# A minibinder against a BrnT family toxin

The target was a bacterial BrnT family toxin: MKFEYDPDKSAANREKHGIDFDEAQALWDDPYLIEALANVTDEPRFLAVGMIGARHWTAVYTYRSDRVRIISVRRARKQEIDHYEGD

The starting design was a 63-residue minibinder: QFGPRYRLYIWKKDGVLKVIKEDENGKIIGEYEYDENTKDESSEFKSPVEFAEYVISELEKLQ

Predicted structure:
């Protein structure tokens, strides 16, 4: 899987959420990742919930050709974790 | 394993929410529809309305 992102947004994401977009790429190695796509906007966007190590993360992204463009990554919220764990 | 454990494909139009759940192979394993105009709900299982609406809200926040 190939990734792209704005380096300034990656650095800002690390400052705000404690993870940059290089570190966040490990999220897509989670075999239990769940993904949601909503076509209610002009640009299709994806939300994924998964784990890196012992922590749950939520990423928002889109596809550009065959590359994933990472938009934001943050710690998963309780509702997202509950859905990921099957509660 | 290629792709996610499952994918939710979510549409909302004219007060009708549709959700399709696909497994890791792209096979449809669940379909759900809720029409808030008639309050009709068609589903093989209860599950995903609250989460689907949550996802729409989160994605709309990110312009």
């Amino acid at each position: 899987m190939k990734f792209e992102y704005d380096p300034d947004k990656s650095a800002a994401n690390r400052e705000k959420h404690g993870i940059d977009f290089d570190e966040a790429q490990a999220l897509w190695d989670d075999p239990y990742l769940i993904e949601a796509l909503a076509n209610v906007t002009d640009e299709p966007r994806f939300l994924a919930v998964g784990m890196i190590g012992a922590r749950h993360w939520t990423a928002v992204y889109t596809y550009r050709s065959d590359r994933v463009r990472i938009i934001s990554v943050r710690r998963a919220r309780k509702q997202e974790i509950d859905h990921y764990e099957g509660d | 394993q290629f792709g996610p454990r499952y994918r939710l494909y979510i549409w909302k139009k004219d007060g009708v929410l549709k959700v399709i759940k696909e497994d890791e192979n792209g096979k449809i394993i669940g379909e759900y529809e809720y029409d808030e105009n008639t309050k009709d709900e068609s589903s093989e299982f209860k599950s995903p309305v609250e989460f689907a609406e949550y996802v729409i809200s989160e994605l709309e926040k990110l312009q």

The binder's first strand paired with the target strand running from Ile34 to Ala38. Its N-terminal loop lay beside target Tyr32 and Leu33, while its helix reached from target Gln79, Glu80 and His83 across to Val40, Arg45 and Val60. All structures and outcomes here are computed predictions, untested by experiment.

## The N-terminal loop, the first strand and their surroundings

The first trial combined Pro4→Lys/Leu59→Ile. Binder Pro4, in the loop, had rested against target Glu35, and Leu59, in the helix, against target Arg45 and Val60. Predicted binding was essentially unchanged, and the starting design stayed. Lys4 only grazed target Pro31 and Tyr32, and Ile59 kept Arg45 but lost Val60. A new contact between binder Arg5 and target Leu33 may have offset these losses.

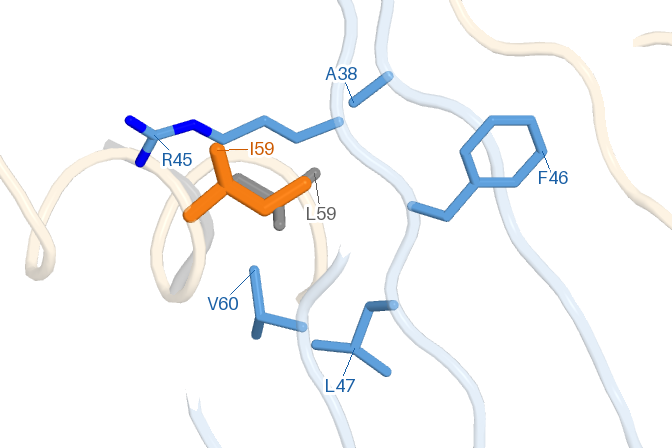
Binder Leu59→Ile, with the old side chain in gray, the new one in orange, and target residues including Arg45 and Val60 in blue. Here and below, any dashes link polar atoms that lie close in one sampled model; some don't hold up in repeat predictions, and the text doesn't count them.

Pro4→Ile/Trp11→Glu again replaced the proline beside target Glu35, along with a strand tryptophan that brushed target Asn39. The result was a predicted gain, and this became the best design so far. Ile4 lay against target Leu33 and formed a backbone hydrogen bond with Pro31. Glu11 made no lasting contact, and binder Ile10 lost its backbone bond to Asn39, while binder Leu59 and Glu60 both reached target Val40. Nonpolar contact with Leu33 may have helped, but neither substitution was tested alone.

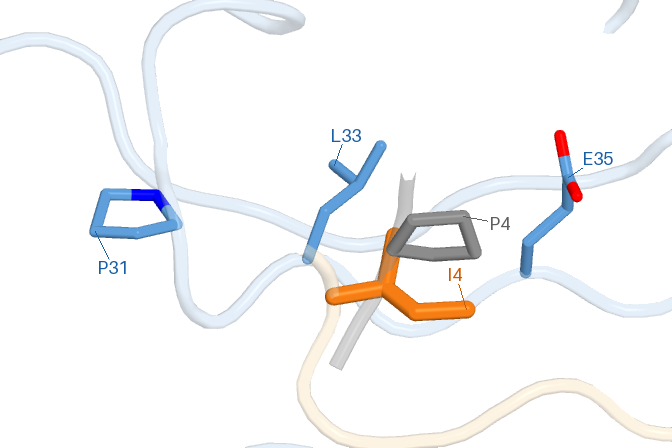
Binder Pro4→Ile beside target Pro31, Leu33 and Glu35.

Tyr6→Glu/Phe51→Ile removed two aromatic rings, one on the strand against target Ile34 and one on the helix against target Glu80 and His83. The variant was predicted to bind more weakly and was set aside. Glu6 kept the Ile34 contact and the backbone pairing with target Glu35, and hydrogen-bonded to His83, but Ile51 hardly reached that histidine. Reduced coverage of the target helix is a plausible cause, as is placing a charge beside nonpolar Ile34.

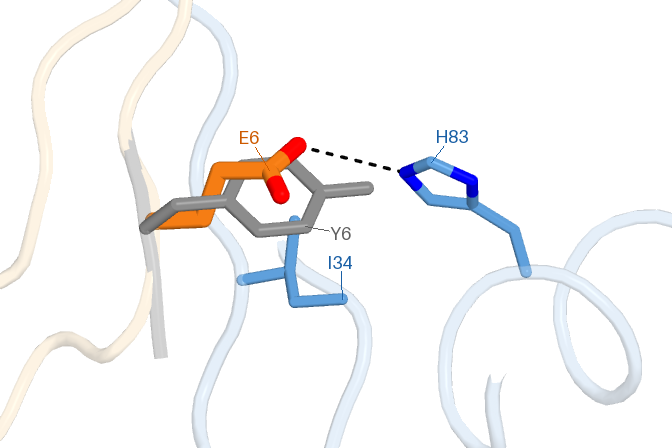
Binder Tyr6→Glu with target Ile34 and His83.

In Ile4→Lys/Glu22→Arg, the isoleucine had engaged target Pro31 and Leu33, whereas Glu22, on the binder's second strand, had no regular partner. Predicted binding stayed about level, and neither substitution was kept. Lys4 skimmed target Pro31 and Tyr32, and Arg22 remained out of contact. Binder Arg5 lost its hydrogen bonds to target Leu33 and Tyr84 but gained a salt bridge to Glu35, perhaps in compensation.

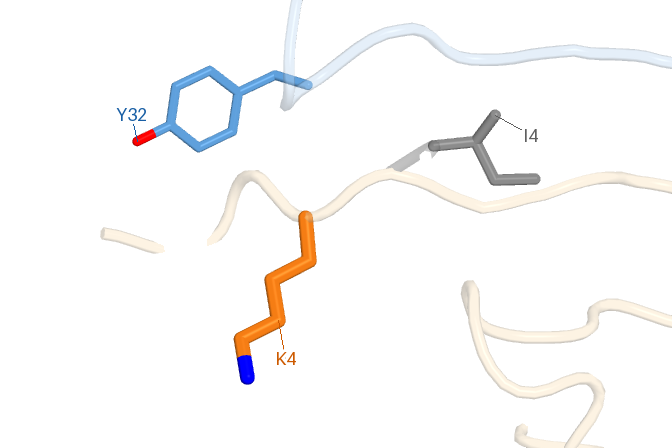
Binder Ile4→Lys near target Tyr32, with the old binder overlaid on the new pose.

## The binder's helix and the loop beside target Leu33

Pro48→Val changed a residue early in the binder's helix that had no persistent contact with the target. It was computed to be favorable and was carried forward. Val48 made no such contact either, so the interface does not explain the gain. Valine restores the backbone NH that proline lacks, and an indirect effect on the helix is possible.

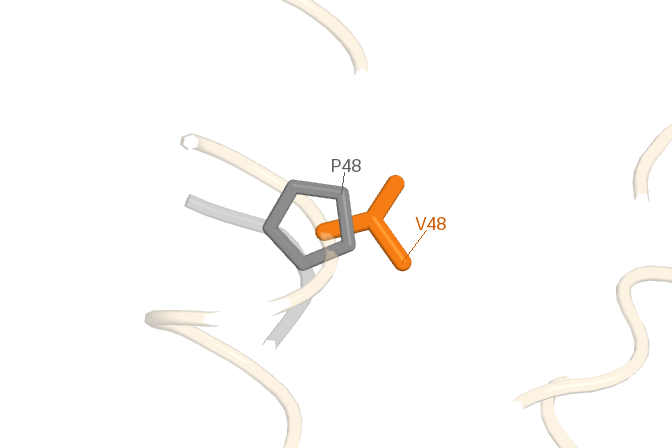
Binder Pro48→Val, with no target residue near enough to draw.

The next trial was Ile4→Pro/Glu50→Ser. Ile4 had leaned on target Leu33, and helix residue Glu50 had lightly touched target Gln79. There was no appreciable predicted change, so the best design so far stood. Pro4 returned to target Glu35, Ser50 was out of contact, and binder Arg5 gained a hydrogen bond to the backbone of target Tyr32. That proline could return here cautions against crediting the earlier gain to Ile4 alone.

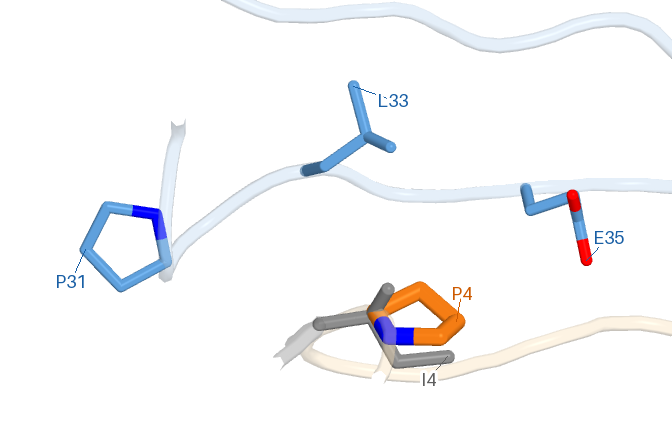
Binder Ile4→Pro near target Pro31, Leu33 and Glu35.

Ile56→Leu altered a helix residue that sat against target Val40. The substitution was computed to be neutral and was not adopted. Leu56 made only glancing contact with target Ala38 and Val40, suggesting that close packing at this position contributed little.

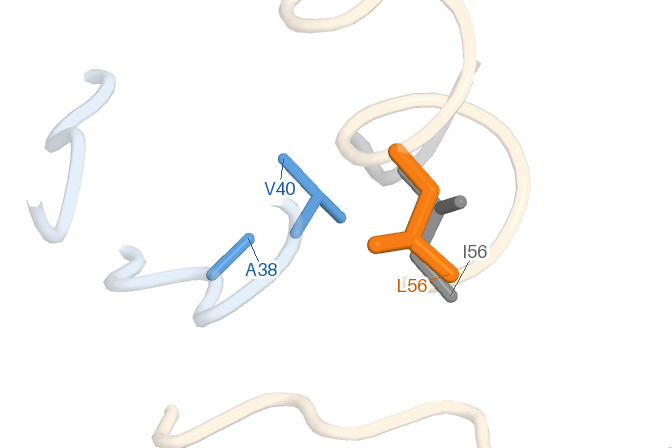
Binder Ile56→Leu facing target Ala38 and Val40.

Ile4→Val/Ile56→Leu replaced both the isoleucine on target Leu33 and the one on target Val40. This variant was predicted to bind more tightly and became the best design so far. Val4 retained Leu33, and Leu56 again made only light contact. Binder Phe2 now settled against target Met1, Trp28 and Leu33, although binder Tyr6 lost a hydrogen bond to target His83. Since Leu56 alone had been neutral, the gain points to Val4, by itself or together with Leu56. The smaller side chain may have let the loop bring Phe2 onto this nonpolar patch.

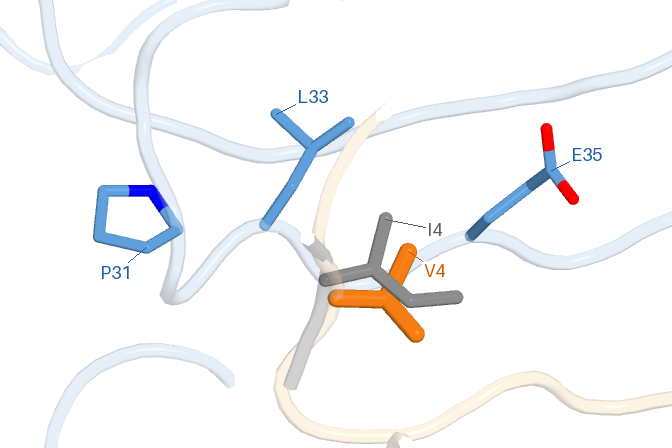
Binder Ile4→Val alongside target Pro31, Leu33 and Glu35.

## Nonpolar and charged contacts around the paired strands

In Phe2→Glu/Leu8→Ile, the phenylalanine had covered target Met1, Trp28, Leu33 and Glu35. The strand leucine had touched target Ala36 and paired its backbone with Glu35 and Leu37. A predicted loss followed, and the pair was dropped. Ile8 preserved the leucine's contacts, but Glu2 left the target, and binder Ile10 and Phe51 lost target Ala38 and Glu80, respectively. A carboxylate probably suited the nonpolar patch poorly, though Ile8 may also have contributed.

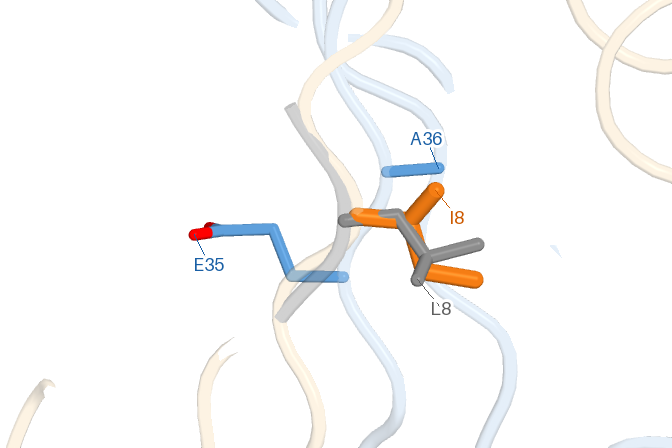
Binder Leu8→Ile next to target Glu35 and Ala36.

Arg5→Met/Glu60→Ala removed two charges. Arg5 had lain against target Tyr32, paired its backbone with Leu33 and hydrogen-bonded to the backbone of Tyr84; Glu60, in the helix, had touched target Val40. Predicted binding was weaker, and the variant was not kept. Met5 only brushed target Pro31 and Leu33, Ala60 scarcely reached Val40, and binder Phe2 lost most of its contacts. Arginine's long, hydrogen-bonding side chain may have held the loop in place, but its role was not isolated.

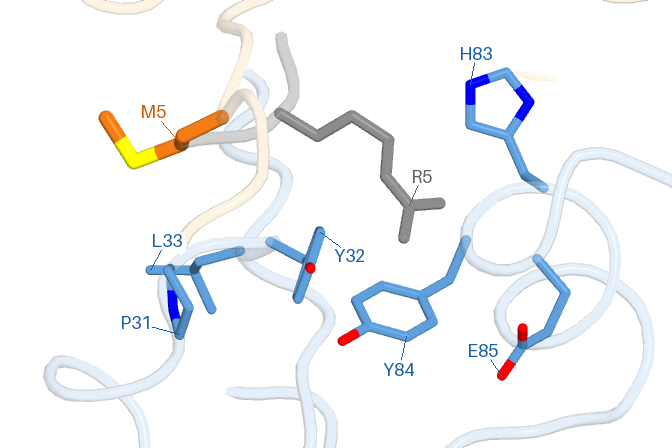
Binder Arg5→Met among target residues including Tyr32, Leu33 and Tyr84.

Glu58→Val replaced a helix residue that formed salt bridges with target Arg74 and Arg77 while sitting near the negative Glu80. Predicted binding hardly moved, and Glu58 stayed. Val58 found target Leu47, and binder Lys61 no longer lay close to the positive Arg77. Nonpolar contact and reduced repulsion may have balanced the lost salt bridges.

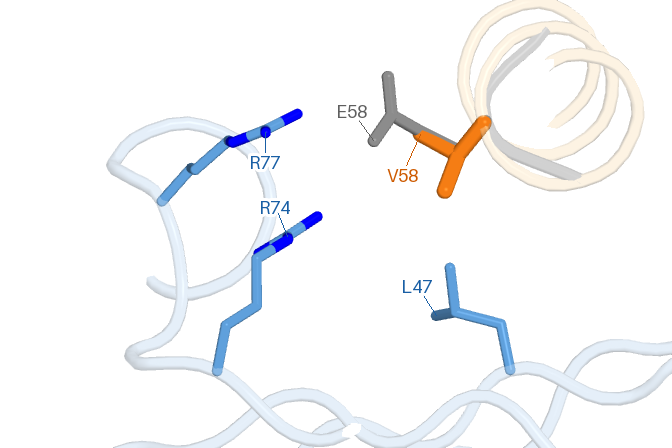
Binder Glu58→Val with target Leu47, Arg74 and Arg77.

Arg5→Phe/Leu62→Ile changed the arginine linking target Tyr32, Leu33 and Tyr84, plus a leucine near the binder's C-terminus that touched target Val60 and bonded through its backbone to Arg45. The combination was computed to be unfavorable and was discarded. Ile62 kept the leucine's contacts. Phe5 retained Tyr32 and Leu33, but its ring could not donate the hydrogen bond to Tyr84, and binder Phe2 and Val4 both slipped off Leu33. A loosened loop seems the likelier explanation.

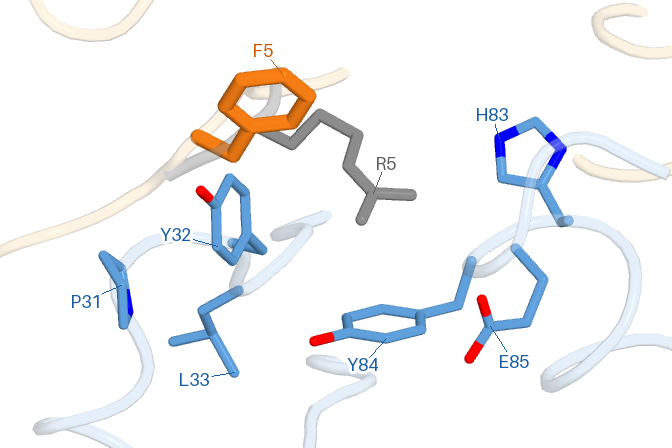
Binder Arg5→Phe near target Tyr32, Leu33 and Tyr84.

Phe2→Leu/Arg5→Met exchanged both the ring on the target's Trp28 patch and the arginine bonded to target Tyr84. The design was predicted to bind more weakly and went no further. Leu2 found no stable partner, Met5 merely skimmed target Pro31, Tyr32 and Leu33, and binder Val4 lost Leu33. Hydrophobic character alone was apparently insufficient to seat this loop.

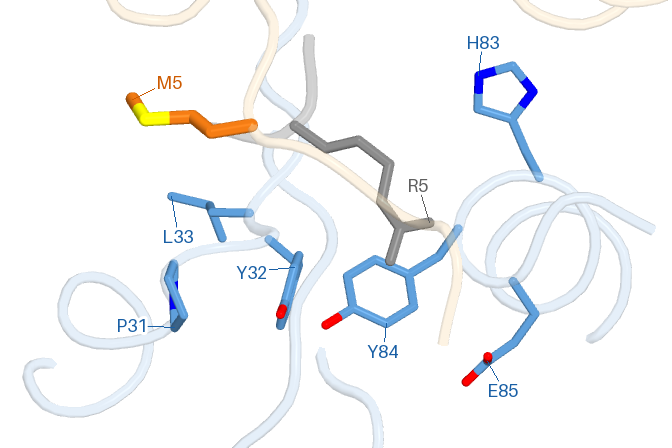
Binder Arg5→Met beside target Pro31, Tyr32, Leu33 and Tyr84.

## The target helix around Glu80 and His83

In Tyr9→Val/Phe51→Asn, the strand tyrosine had rested on target Leu37, and the phenylalanine on target Glu80 and His83. The predicted loss was large, leaving the best design so far in place. Val9 still touched Leu37, whereas Asn51 traded the ring's packing for a hydrogen bond to His83. Binder Phe2 also left target Met1, Trp28 and Leu33. A small polar amide probably could not replace the broad ring, although shrinking Tyr9 may have added to the cost.

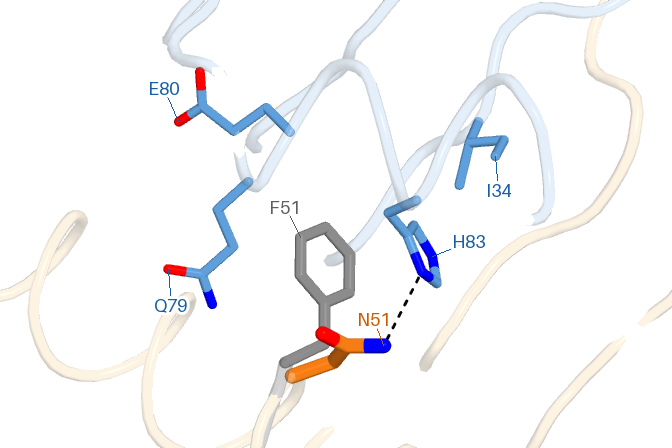
Binder Phe51→Asn with target Ile34, Gln79, Glu80 and His83.

Arg5→Val/Tyr54→Asn replaced the arginine reaching target Tyr84 and a helix tyrosine that lay across target Gln79 and Glu80, hydrogen-bonding to the latter. Predicted binding was much weaker, and neither substitution was retained. Asn54 still touched both residues and hydrogen-bonded to target Arg77 and Glu80, so its contacts do not readily explain the drop. Val5 kept target Tyr32 and Leu33 but lost Tyr84, and binder Phe2 largely disengaged. Loop disruption and the smaller surface of Asn54 may both have mattered.

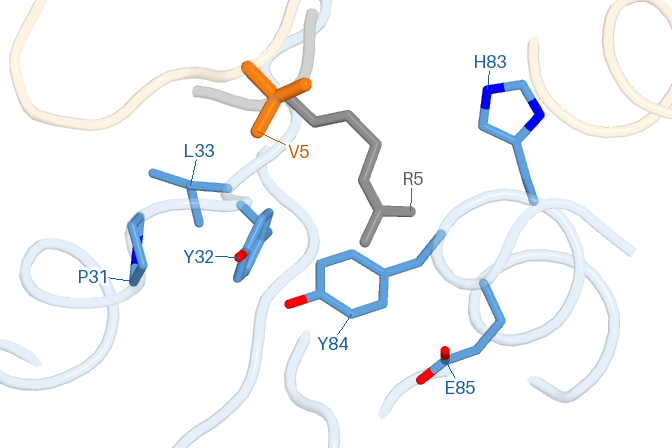
Binder Arg5→Val in the vicinity of target Tyr32, Leu33 and Tyr84.

Arg5→His/Phe51→Asn altered the arginine spanning target Tyr32, Leu33 and Tyr84 together with the ring on target Glu80 and His83. It was computed to be strongly unfavorable and was not carried forward. His5 touched Leu33 and hydrogen-bonded to its backbone but lost Tyr32 and Tyr84. Asn51 touched and hydrogen-bonded to His83 but lost Glu80, and binder Phe2 again left its patch. Weakening the loop and helix contacts together could account for the size of the loss.

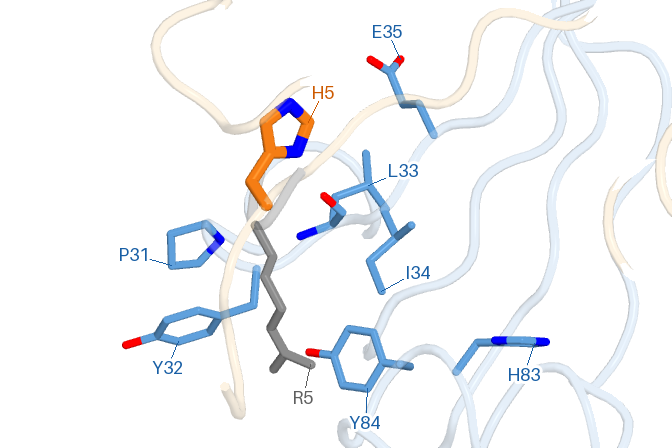
Binder Arg5→His with target residues including Tyr32, Leu33 and Tyr84.

## The whole interface

The best design overall carried Pro4→Val/Trp11→Glu/Pro48→Val/Ile56→Leu. Its interface was modelled with confidence, and it was predicted to bind much more tightly than the starting design.

Its sequence was: QFGVRYRLYIEKKDGVLKVIKEDENGKIIGEYEYDENTKDESSEFKSVVEFAEYVLSELEKLQ

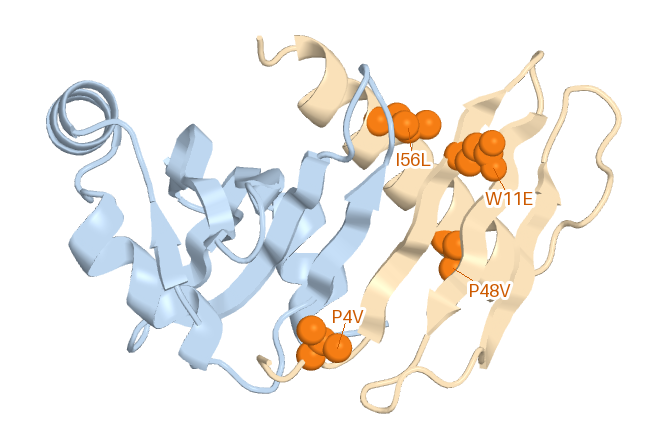
The final complex, with the target in pale blue, the binder in pale orange, and side chains that differ from the start as orange spheres.

The predictions favored a binder whose residues 6 to 10 paired with the target's strand, supported by a well-seated loop and helix. In the loop, that meant an aromatic Phe2 on target Met1, Trp28 and Leu33, a compact nonpolar Val4, and an Arg5 able to reach the backbone of target Tyr84. In the helix, they favored aromatic Phe51 and Tyr54 against target Gln79, Glu80 and His83, with valine preferred over proline at position 48, away from the interface. Binder Leu59 and Leu62 supplied nonpolar contact near target Val60, while position 56 accepted isoleucine or leucine and position 58 either glutamate or valine.

The predictions argued against replacing binder Phe2 or Arg5, and against exchanging the helix's aromatic rings for smaller side chains, especially asparagine, even where new hydrogen bonds formed. These warnings came from paired substitutions, so the share of each position remains an inference.